The surface of large ribosomal subunit protein uL18 covered by the binder was largely helical. In the starting model it presented a patch of alanine, leucine and isoleucine side chains bordered by lysines and glutamates, and it extended onto adjoining loops with exposed backbone. The binder was an antibody Fv, whose heavy and light chains are numbered here sequentially, without an antibody numbering scheme. All structures were computed, and every outcome reflects a prediction about the interface rather than a measured affinity.

The target sequence was: MKSNDIKKKRRLRRKLSVRKEISGTPDKPRMTVTKSLKHIYAQIIDDEQGKTLAFASTLNKDVAEKVTPKTKKIEKSKLVGAAIAKAAIEKNIKKVAFDRNGYLYHGRIKALADAARENGLEF

The starting design was: VH: QVQLVQSGAEVKKPGASVKVSCKAFGYDFMYGMLHWVRQAPGQGLEWVGWIFFLFDYTNYAQKFQGRVTMTRDTSISTAYMELSRLRSDDTAVYYCARLRIDERRGLIWGQGTMVTVSS VL: DIQMTQSPSSVSASVGDRVTIACRASESIDDRLNWYQQRPGKAPQLLIYAASNLESGVPSRFSGSGSGTDFTLTINSLQPEDFATYYCQQGSPQSWTFGGGTKLEIK

Modelled complex:
């Protein structure tokens, strides 16, 4: 077995071993976050149907219109947290399973999560 | 760190309206929802509803639908609860309250506003 | 709406006694129950969150237990400062329901 094949098996083994234990159901869908240099995104997913139930981001109009040149990244994350909570409540989603998507629970991710909780989303 | 300060006591006649204010001090007040709760003399606590501060989105307890209006002014960090067509059984202390920044750790309460409805 | 039934409505006890207060939800609320203490003329103050967790600064003589529909607040070895009214609250962030309260009188 060549060295490249060993590396591929090790990567595959790591991917299989980190299979997510968090799975969204209709009663407790999965909320996941994604961030880039300029933006942060949250979505709520029913993993059984593979369907996005709610979405919010710094690109959405209702969030973007509240941003000024002085708005810090942490503050933008709080805006998205409030927005995803509002979208969830409008769809009668009360509780979610929070998926950090491999990010550490601090900074922008924590700010988003805290704001979502403060606006009525349970997780 | 976060403090909620409410307007002073009010005396009203039946049929009138009252508007109670709740001003927030501390960082990040605008990023959370605010709840209103009342307590009649000698009675328990009763939830009135909540408002999203950022998006002006509200939810009222069924008992108060049609009589309560919650608003806010983000420029002065202040929320309002207006209750109309007052009757004597609306006599109560009205509190504003919010969830703490820490998840599931209970509430921060305003000091309360006594509203007395009498003829 | 979730209804919260709290009992007893009042209790009279001596310093040093153990007091138990019950709270029942009309449907399962898992562990989403908070307990508050309210002294006369003051706003309610949090004692217990998520059924069994003591709020910071709350004496260890207070404890909470239960899940689903049946919950209990226990005060061991009552102190004079424990004279107050106690409320349970179903802790859904989206709508709140309170129990009717239990007035604790110290003999």
């Amino acid at each position: 077995m060549k060295s490249n094949d060993i590396k591929k098996k090790r990567r595959l083994r790591r991917k299989l071993s980190v299979r997510k234990e968090i799975s969204g159901t209709p009663d407790k869908p999965r909320m996941t976050v994604t961030k880039s240099l300029k933006h942060i995104y949250a979505q709520i997913i029913d993993d059984e149907q593979g369907k996005t139930l709610a979405f919010a981001s710094t690109l959405n109009k209702d969030v973007a219109e509240k941003v000024t040149p002085k708005t810090k990244k942490i503050e933008k994350s709080k805006l998205v947290g409030a927005a995803i909570a509002k979208a969830a409540i409008e769809k009668n989603i009360k509780k979610v399973a929070f998926d950090r998507n491999g990010y550490l629970y601090h900074g922008r991710i924590k700010a988003l999560a805290d704001a979502a909780r403060e606006n009525g989303l349970e997780f | 760190q976060v403090q909620l300060v409410q307007s002073g006591a009010e005396v009203k006649k039946p049929g009138a309206s009252v508007k109670v204010s709740c001003k927030a001090f501390g960082y990040d007040f605008m990023y959370g929802m605010l709840h209103w709760v009342r307590q009649a003399p000698g009675q328990g606590l009763e939830w009135v509803g909540w408002i999203f501060f950022l998006f002006d989105y509200t939810n009222y307890a069924q008992k108060f639908q049609g009589r309560v209006t919650m608003t806010r002014d983000t420029s002065i960090s202040t929320a309002y609860m207006e209750l109309s067509r007052l009757r004597s059984d609306d006599t109560a202390v009205y509190y504003c309250a919010r969830l703490r920044i820490d998840e599931r750790r209970g509430l921060i309460w305003g000091q309360g506003t006594m509203v007395t409805v009498s003829s | 709406d979730i209804q919260m039934t709290q009992s007893p409505s009042s209790v009279s006890a001596s310093v040093g006694d153990r007091v138990t207060i019950a709270c029942r939800a009309s449907e399962s609320i898992d562990d989403r129950l908070n307990w508050y203490q309210q002294r006369p003329g003051k706003a309610p103050q949090l004692l217990i969150y998520a059924a069994s967790n003591l709020e910071s600064g709350v004496p260890s003589r207070f404890s909470g237990s239960g899940s689903g529909t049946d919950f209990t607040l226990t005060i061991n070895s009552l102190q004079p400062e424990d004279f107050a009214t106690y409320y349970c609250q179903q802790g859904s962030p989206q709508s709140w329901t309170f129990g009717g309260g239990t007035k604790l009188e110290i003999k």

The heavy chain covered the helices. In CDR-H1, heavy Tyr31 lay against target Lys78 and Leu79, while heavy Met33 used its backbone to hydrogen bond with target Glu118 and Asn119. In CDR-H2, heavy Trp50, Phe52, Leu54, Phe55 and Tyr57 spread over target Lys66 and the stretch from Leu79 to Glu90. In CDR-H3, heavy Arg98 and Glu103 formed salt bridges with target Glu118 and Arg117, respectively. The light chain met the loops, where light Arg32 paired with target Glu122 and light Gln94 hydrogen bonded to the target backbone. Each variant was made from the running best, initially the starting design, and compared with it.

Within the heavy chain, the F55K mutation greatly decreased the predicted affinity for the target. Heavy Phe55, in CDR-H2, had rested on target Ala82 and Ala83 and against Lys66 and Lys86, whereas the lysine variant could not be placed with confidence. Alanines leave room for a broad ring, and lysine methylene groups can shelter its sides. The mutation probably sacrificed this fit while bringing a positive charge close to those of the target.

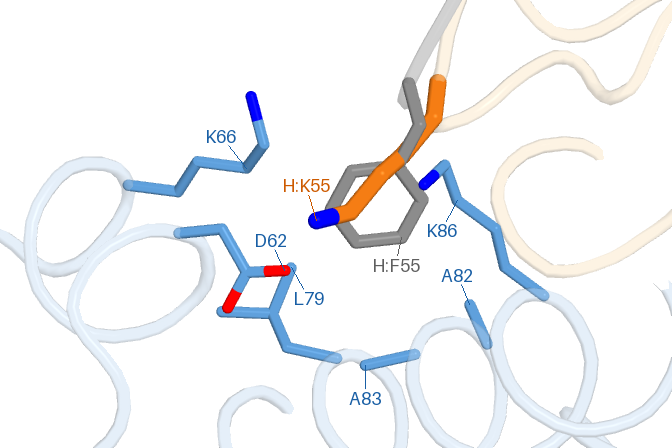
Heavy F55K is laid onto the earlier design's pose, with the old side chain in gray, the new one in orange and target residues, including Lys66, Ala82, Ala83 and Lys86, in blue. The close-ups each come from a single predicted structure, whose polar contacts are dashed; the text follows the consensus of the predictions, so the two can differ.

In the case of heavy F55Y, predicted binding was essentially unaffected. Tyrosine met target Lys66, Ala82, Ala83 and Lys86 just as phenylalanine had. The shared ring appeared sufficient to preserve the packing, and the added hydroxyl brought no evident benefit, so the starting design remained the running best.

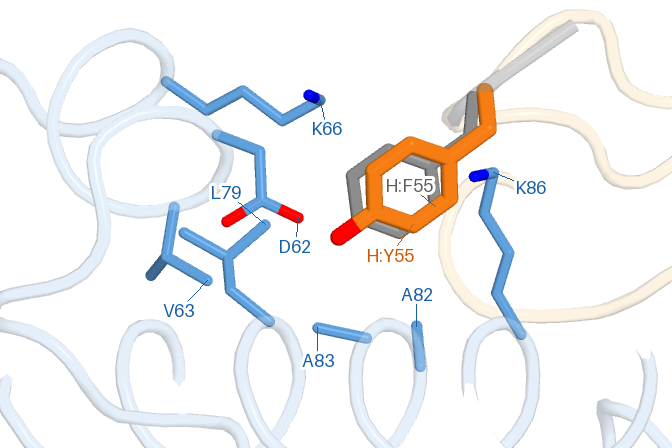
Heavy F55Y is shown with target Asp62, Val63, Lys66, Leu79, Ala82, Ala83 and Lys86.

With heavy Y31R introduced into CDR-H1, the computed affinity fell. Arginine kept the backbone hydrogen bond to target Asn119 and still touched Lys78, but it gave up the contact that tyrosine had made with Leu79. It also put a positive charge near target Lys78. Elsewhere, heavy Met33 lost its hydrogen bond to target Asn119, and heavy Leu54 and Glu103 ceased to pack against target Leu79 and Arg117, respectively. Repulsion and poorer coverage of the nonpolar surface may both have contributed.

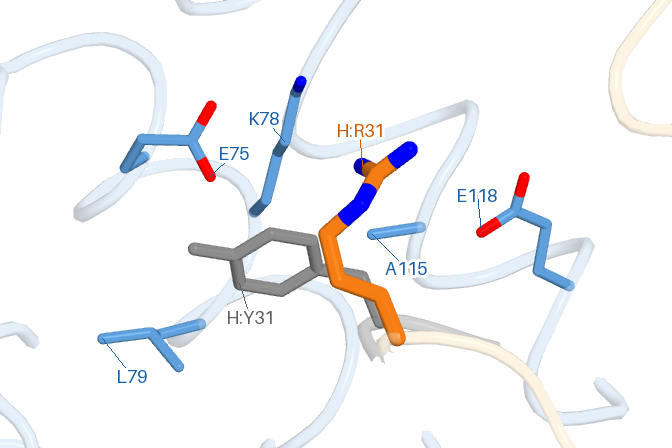
Heavy Y31R is shown with target Glu75, Lys78, Leu79, Ala115 and Glu118.

The heavy F55L mutation sharply decreased the binder's modelled affinity. The ring's contacts with the target alanines and their flanking lysines gave way to an uncertain binding arrangement. Because leucine is nonpolar and uncharged, this result suggested that hydrophobicity alone was insufficient, and that the site favored the reach and flat face of an aromatic ring.

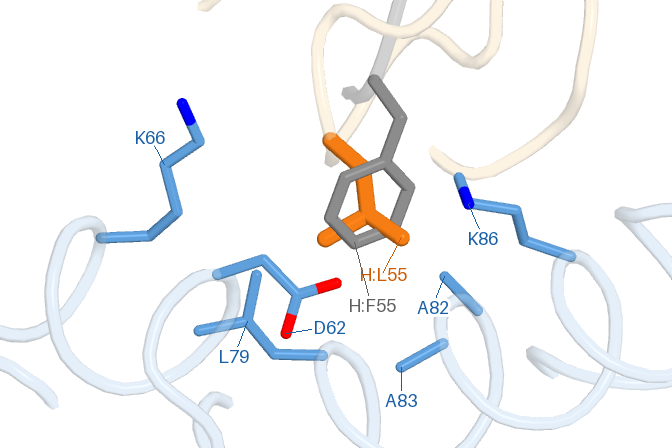
Heavy F55L is shown with target Asp62, Lys66, Leu79, Ala82, Ala83 and Lys86.

For heavy F55V, predicted binding suffered severely, and no reliable placement emerged. Valine is short and branches next to the backbone, so it was unlikely to span the distance from target Lys66 to Lys86 as phenylalanine had. Of the replacements at this position, only the aromatic tyrosine had been tolerated.

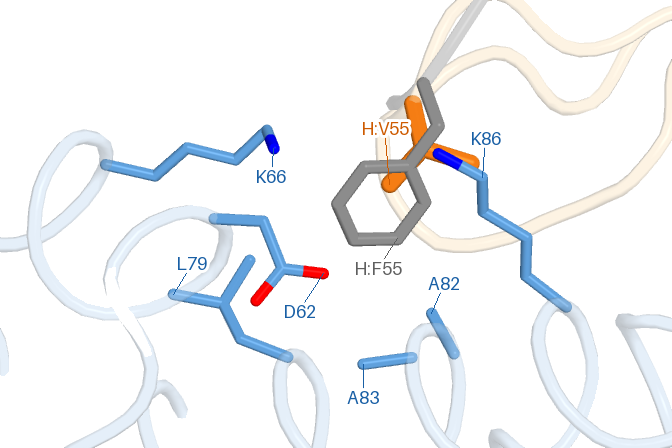
Heavy F55V is shown beside target Lys66, Ala82, Ala83 and Lys86.

With heavy Y31I in place, the expected affinity for the target fell. Tyrosine had covered target Lys78 and Leu79, but the isoleucine variant was modelled too uncertainly for its contacts to be assigned. An aliphatic residue might seem a natural partner for a leucine, yet this compact, branched side chain probably could not replace the extended surface of the ring.

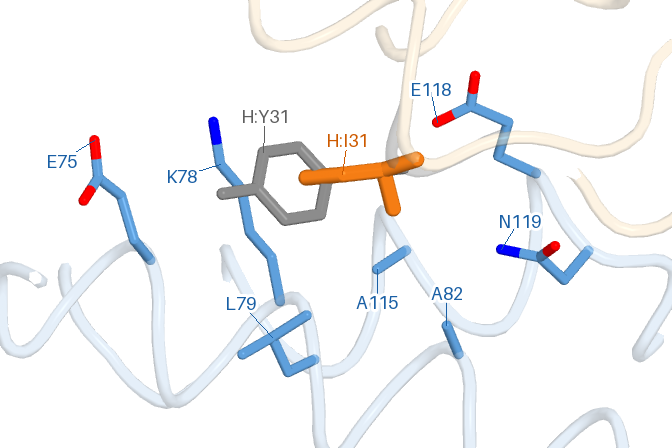
Heavy Y31I is shown with target residues including Glu75, Lys78, Leu79 and Asn119.

Within CDR-H2, the heavy Y57W mutation greatly decreased the predicted affinity. Heavy Tyr57 had lain against target Lys86 and Glu90, about a helical turn apart, and the tryptophan variant had no dependable bound arrangement. Aromatic character was therefore not enough here. The larger indole may have fitted poorly, or the hydroxyl may have mattered, but the contacts did not distinguish these explanations.

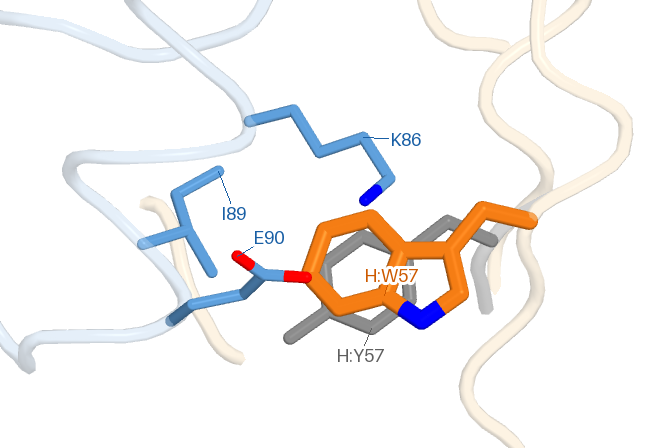
Heavy Y57W is shown with target Lys86, Ile89 and Glu90.

As for heavy Y31L, computed binding suffered badly. The packing of tyrosine against target Lys78 and Leu79 had no trustworthy counterpart in the variant. This strengthened the inference that an aliphatic side chain was a poor substitute for the ring, although the contacts did not explain why leucine fared worse than isoleucine.

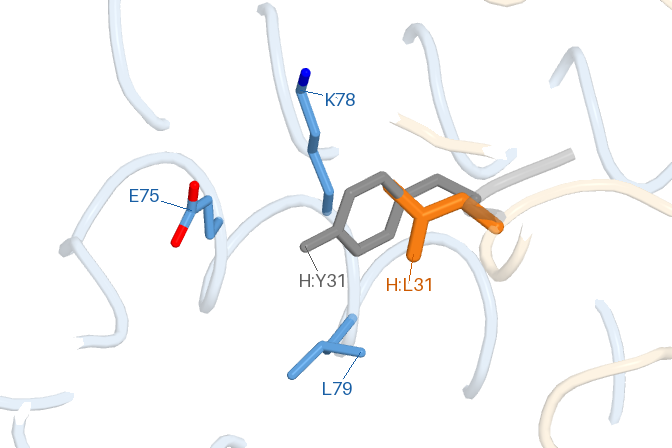
Heavy Y31L is shown with target Glu75, Lys78 and Leu79.

With heavy L54A introduced into CDR-H2, the predicted affinity rose. Alanine gave up the contact between leucine and target Leu79 but retained the hydrogen bond to target Lys66, which required only the binder's backbone. Meanwhile heavy Tyr31 gained a contact with target Glu75, and the framework residue heavy Arg72 came near target Lys66, a potentially repulsive approach that did not cancel the gain. Removing bulk may have allowed the neighbouring loops to settle more favorably on the helices. This variant became the running best, and L54A was carried forward.

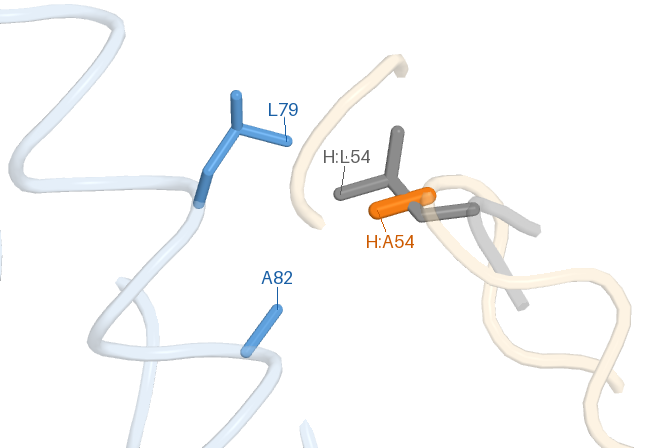
Heavy L54A is shown with target Leu79 and Ala82.

Within CDR-H3, the heavy L99N mutation steeply decreased the modelled affinity. Neither leucine nor asparagine touched the target consistently, and the differences appeared elsewhere. Heavy Phe52 lost contact with target Ala85, light Pro93 lost contact with target Glu122, and light Arg32 no longer lay near target Lys95. The leucine may have supported the shape of the binding loops in a way that a polar amide could not, though these changes did not clearly account for so large a loss.

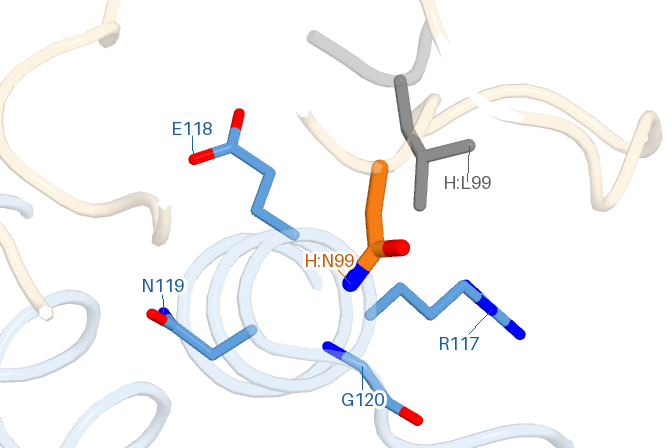
Heavy L99N is shown with target Arg117, Glu118, Asn119 and Gly120.

In the case of heavy M33L, predicted binding suffered greatly. In the running best, this CDR-H1 methionine lay against target Asn119 and shared a main-chain hydrogen bond with target Glu118. The leucine variant could not be positioned reliably. Although the residues are similar in size, methionine is unbranched and flexible, and a branched side chain may have hindered the close approach of the backbones.

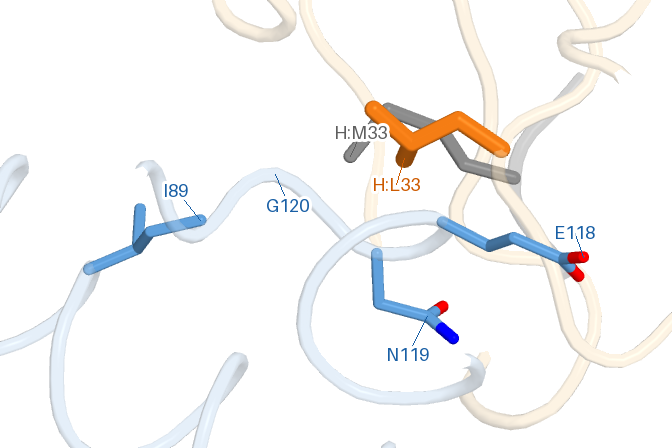
Heavy M33L is shown with target Ile89, Glu118, Asn119 and Gly120.

With heavy Y31E introduced, the computed affinity fell sharply. Tyrosine had by then been touching target Glu75, Lys78 and Leu79, with its backbone bonded to target Asn119, whereas the glutamate variant's contacts were uncertain. A carboxylate could in principle have paired with target Lys78, but it would also have been near Glu75 and offered little to Leu79. Since charged and aliphatic replacements had all fared worse, loss of the tyrosine ring was the simplest common explanation.

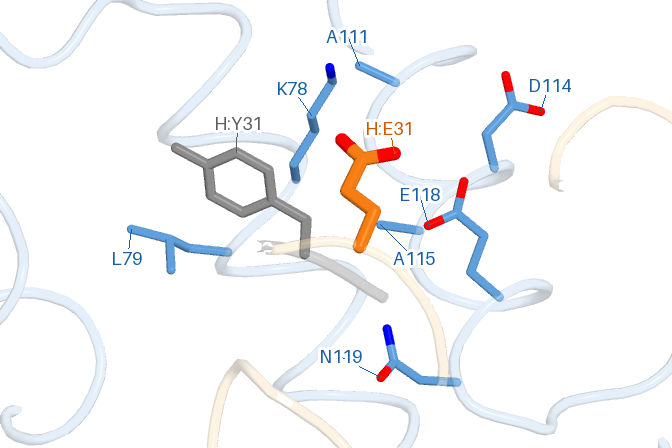
Heavy Y31E is laid onto the earlier design's pose, beside target residues including Lys78, Leu79, Glu118 and Asn119.

Within CDR-H1, the heavy D28R mutation did not appreciably alter the predicted affinity. Aspartate had been near the similarly charged target Glu75, while arginine found no persistent partner. Heavy Arg105 gained a salt bridge with target Glu122, and light Arg32 gained contact with target Lys94. Against this, heavy Tyr31 parted from target Glu75, light Pro93 parted from target Glu122, and light Gln94 lost its hydrogen bond to target Ile93. The gains and losses apparently balanced, and the mutation was not retained.

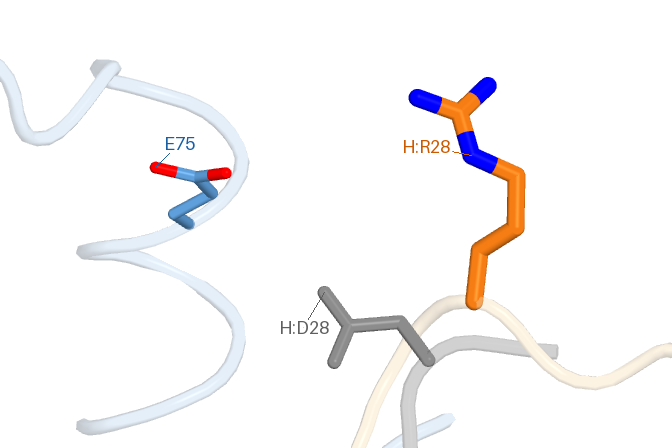
Heavy D28R is shown with target Glu75.

For heavy G32Q, modelled binding suffered severely. This CDR-H1 glycine had only grazed target Glu118 and Asn119, yet its replacement left the complex poorly defined. Glycine permits close approaches and backbone angles that other residues disfavor. A glutamine may thus have crowded the target or distorted the loop carrying heavy Tyr31 and Met33.

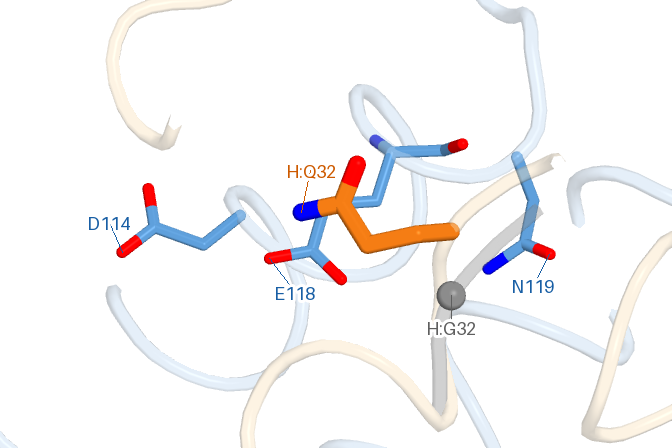
Heavy G32Q is laid onto the earlier design's pose, beside target Asp114, Glu118 and Asn119.

With heavy F52M introduced into CDR-H2, the predicted affinity rose. Phenylalanine had touched target Ala85, Lys86, Ile89 and Asn119, of which methionine kept only Lys86 and Asn119. Heavy Tyr57 also lost a contact with target Ile89 that it had made in the running best. The contacts alone therefore did not explain the improvement, although a flexible thioether side chain may have fitted with less strain than a rigid ring. The variant, now carrying heavy F52M/L54A, became the running best.

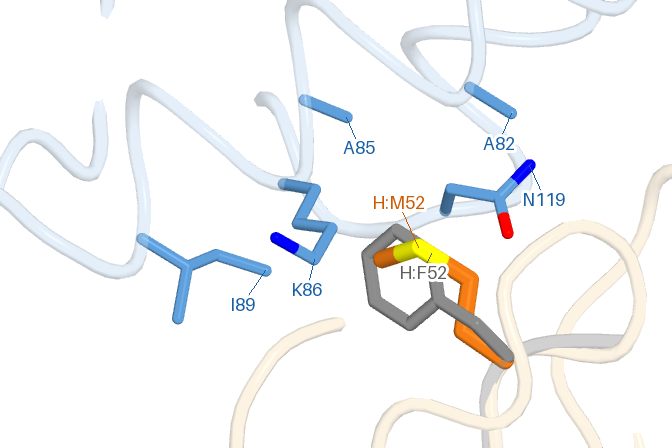
Heavy F52M is shown with target Ala82, Ala85, Lys86, Ile89 and Asn119.

Within CDR-H3, the heavy I101K mutation left the expected affinity about the same. Isoleucine had scarcely reached target Glu118, whereas lysine lay against it without forming a salt bridge. The added contact may have been too peripheral to repay the cost of restraining a long side chain, and the mutation was not kept.

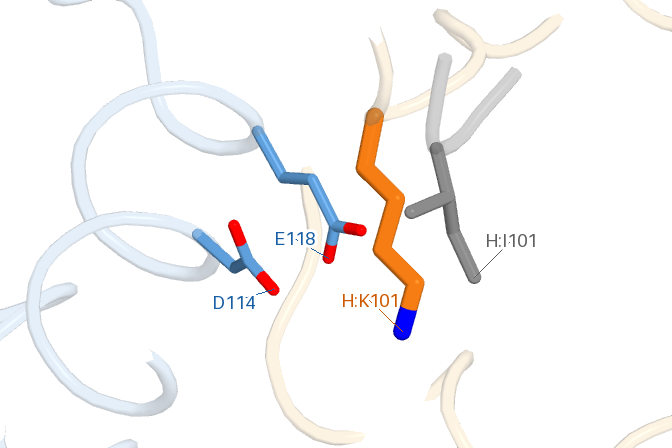
Heavy I101K is shown with target Asp114 and Glu118.

The best design overall was heavy F52M/L54A, which had a confidently modelled interface and was predicted to bind far better than the starting design.

Its sequence was: VH: QVQLVQSGAEVKKPGASVKVSCKAFGYDFMYGMLHWVRQAPGQGLEWVGWIMFAFDYTNYAQKFQGRVTMTRDTSISTAYMELSRLRSDDTAVYYCARLRIDERRGLIWGQGTMVTVSS VL: DIQMTQSPSSVSASVGDRVTIACRASESIDDRLNWYQQRPGKAPQLLIYAASNLESGVPSRFSGSGSGTDFTLTINSLQPEDFATYYCQQGSPQSWTFGGGTKLEIK

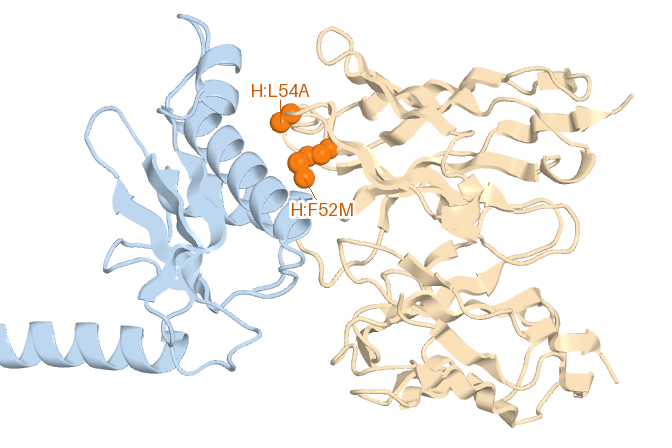
The whole final complex is shown with the target in pale blue, the binder in pale orange and the side chains changed by heavy F52M/L54A as orange spheres.

Taken together, the predictions favored aromatic rings at particular sites on the helices, with smaller or more flexible residues beside them. Heavy position 55 called for phenylalanine or tyrosine over target Ala82 and Ala83, between Lys66 and Lys86. Tyrosine was preferred at heavy position 31, against target Glu75, Lys78 and Leu79, and at heavy position 57, against target Lys86. Alanine suited heavy position 54, whose backbone bonded to target Lys66, and methionine suited heavy positions 33 and 52, both beside target Asn119.

Around this core, the final model placed salt bridges from heavy Asp28, Arg98 and Glu103 to target Lys78, Glu118 and Arg117, and from light Asp30 and Arg32 to target Lys95 and Glu122, respectively. Heavy Trp50 covered target Ile89, and light Gln94 bonded to the backbone of the target loops. Of these residues only heavy Asp28 was varied, with little effect, so the importance of the others remained untested. The predictions argued against aliphatic or charged residues at heavy positions 31 and 55, tryptophan at 57 and leucine at 33. They also favored preserving heavy Gly32 and Leu99, where the replacements tried were costly even though the original residues made little or no direct contact with the target.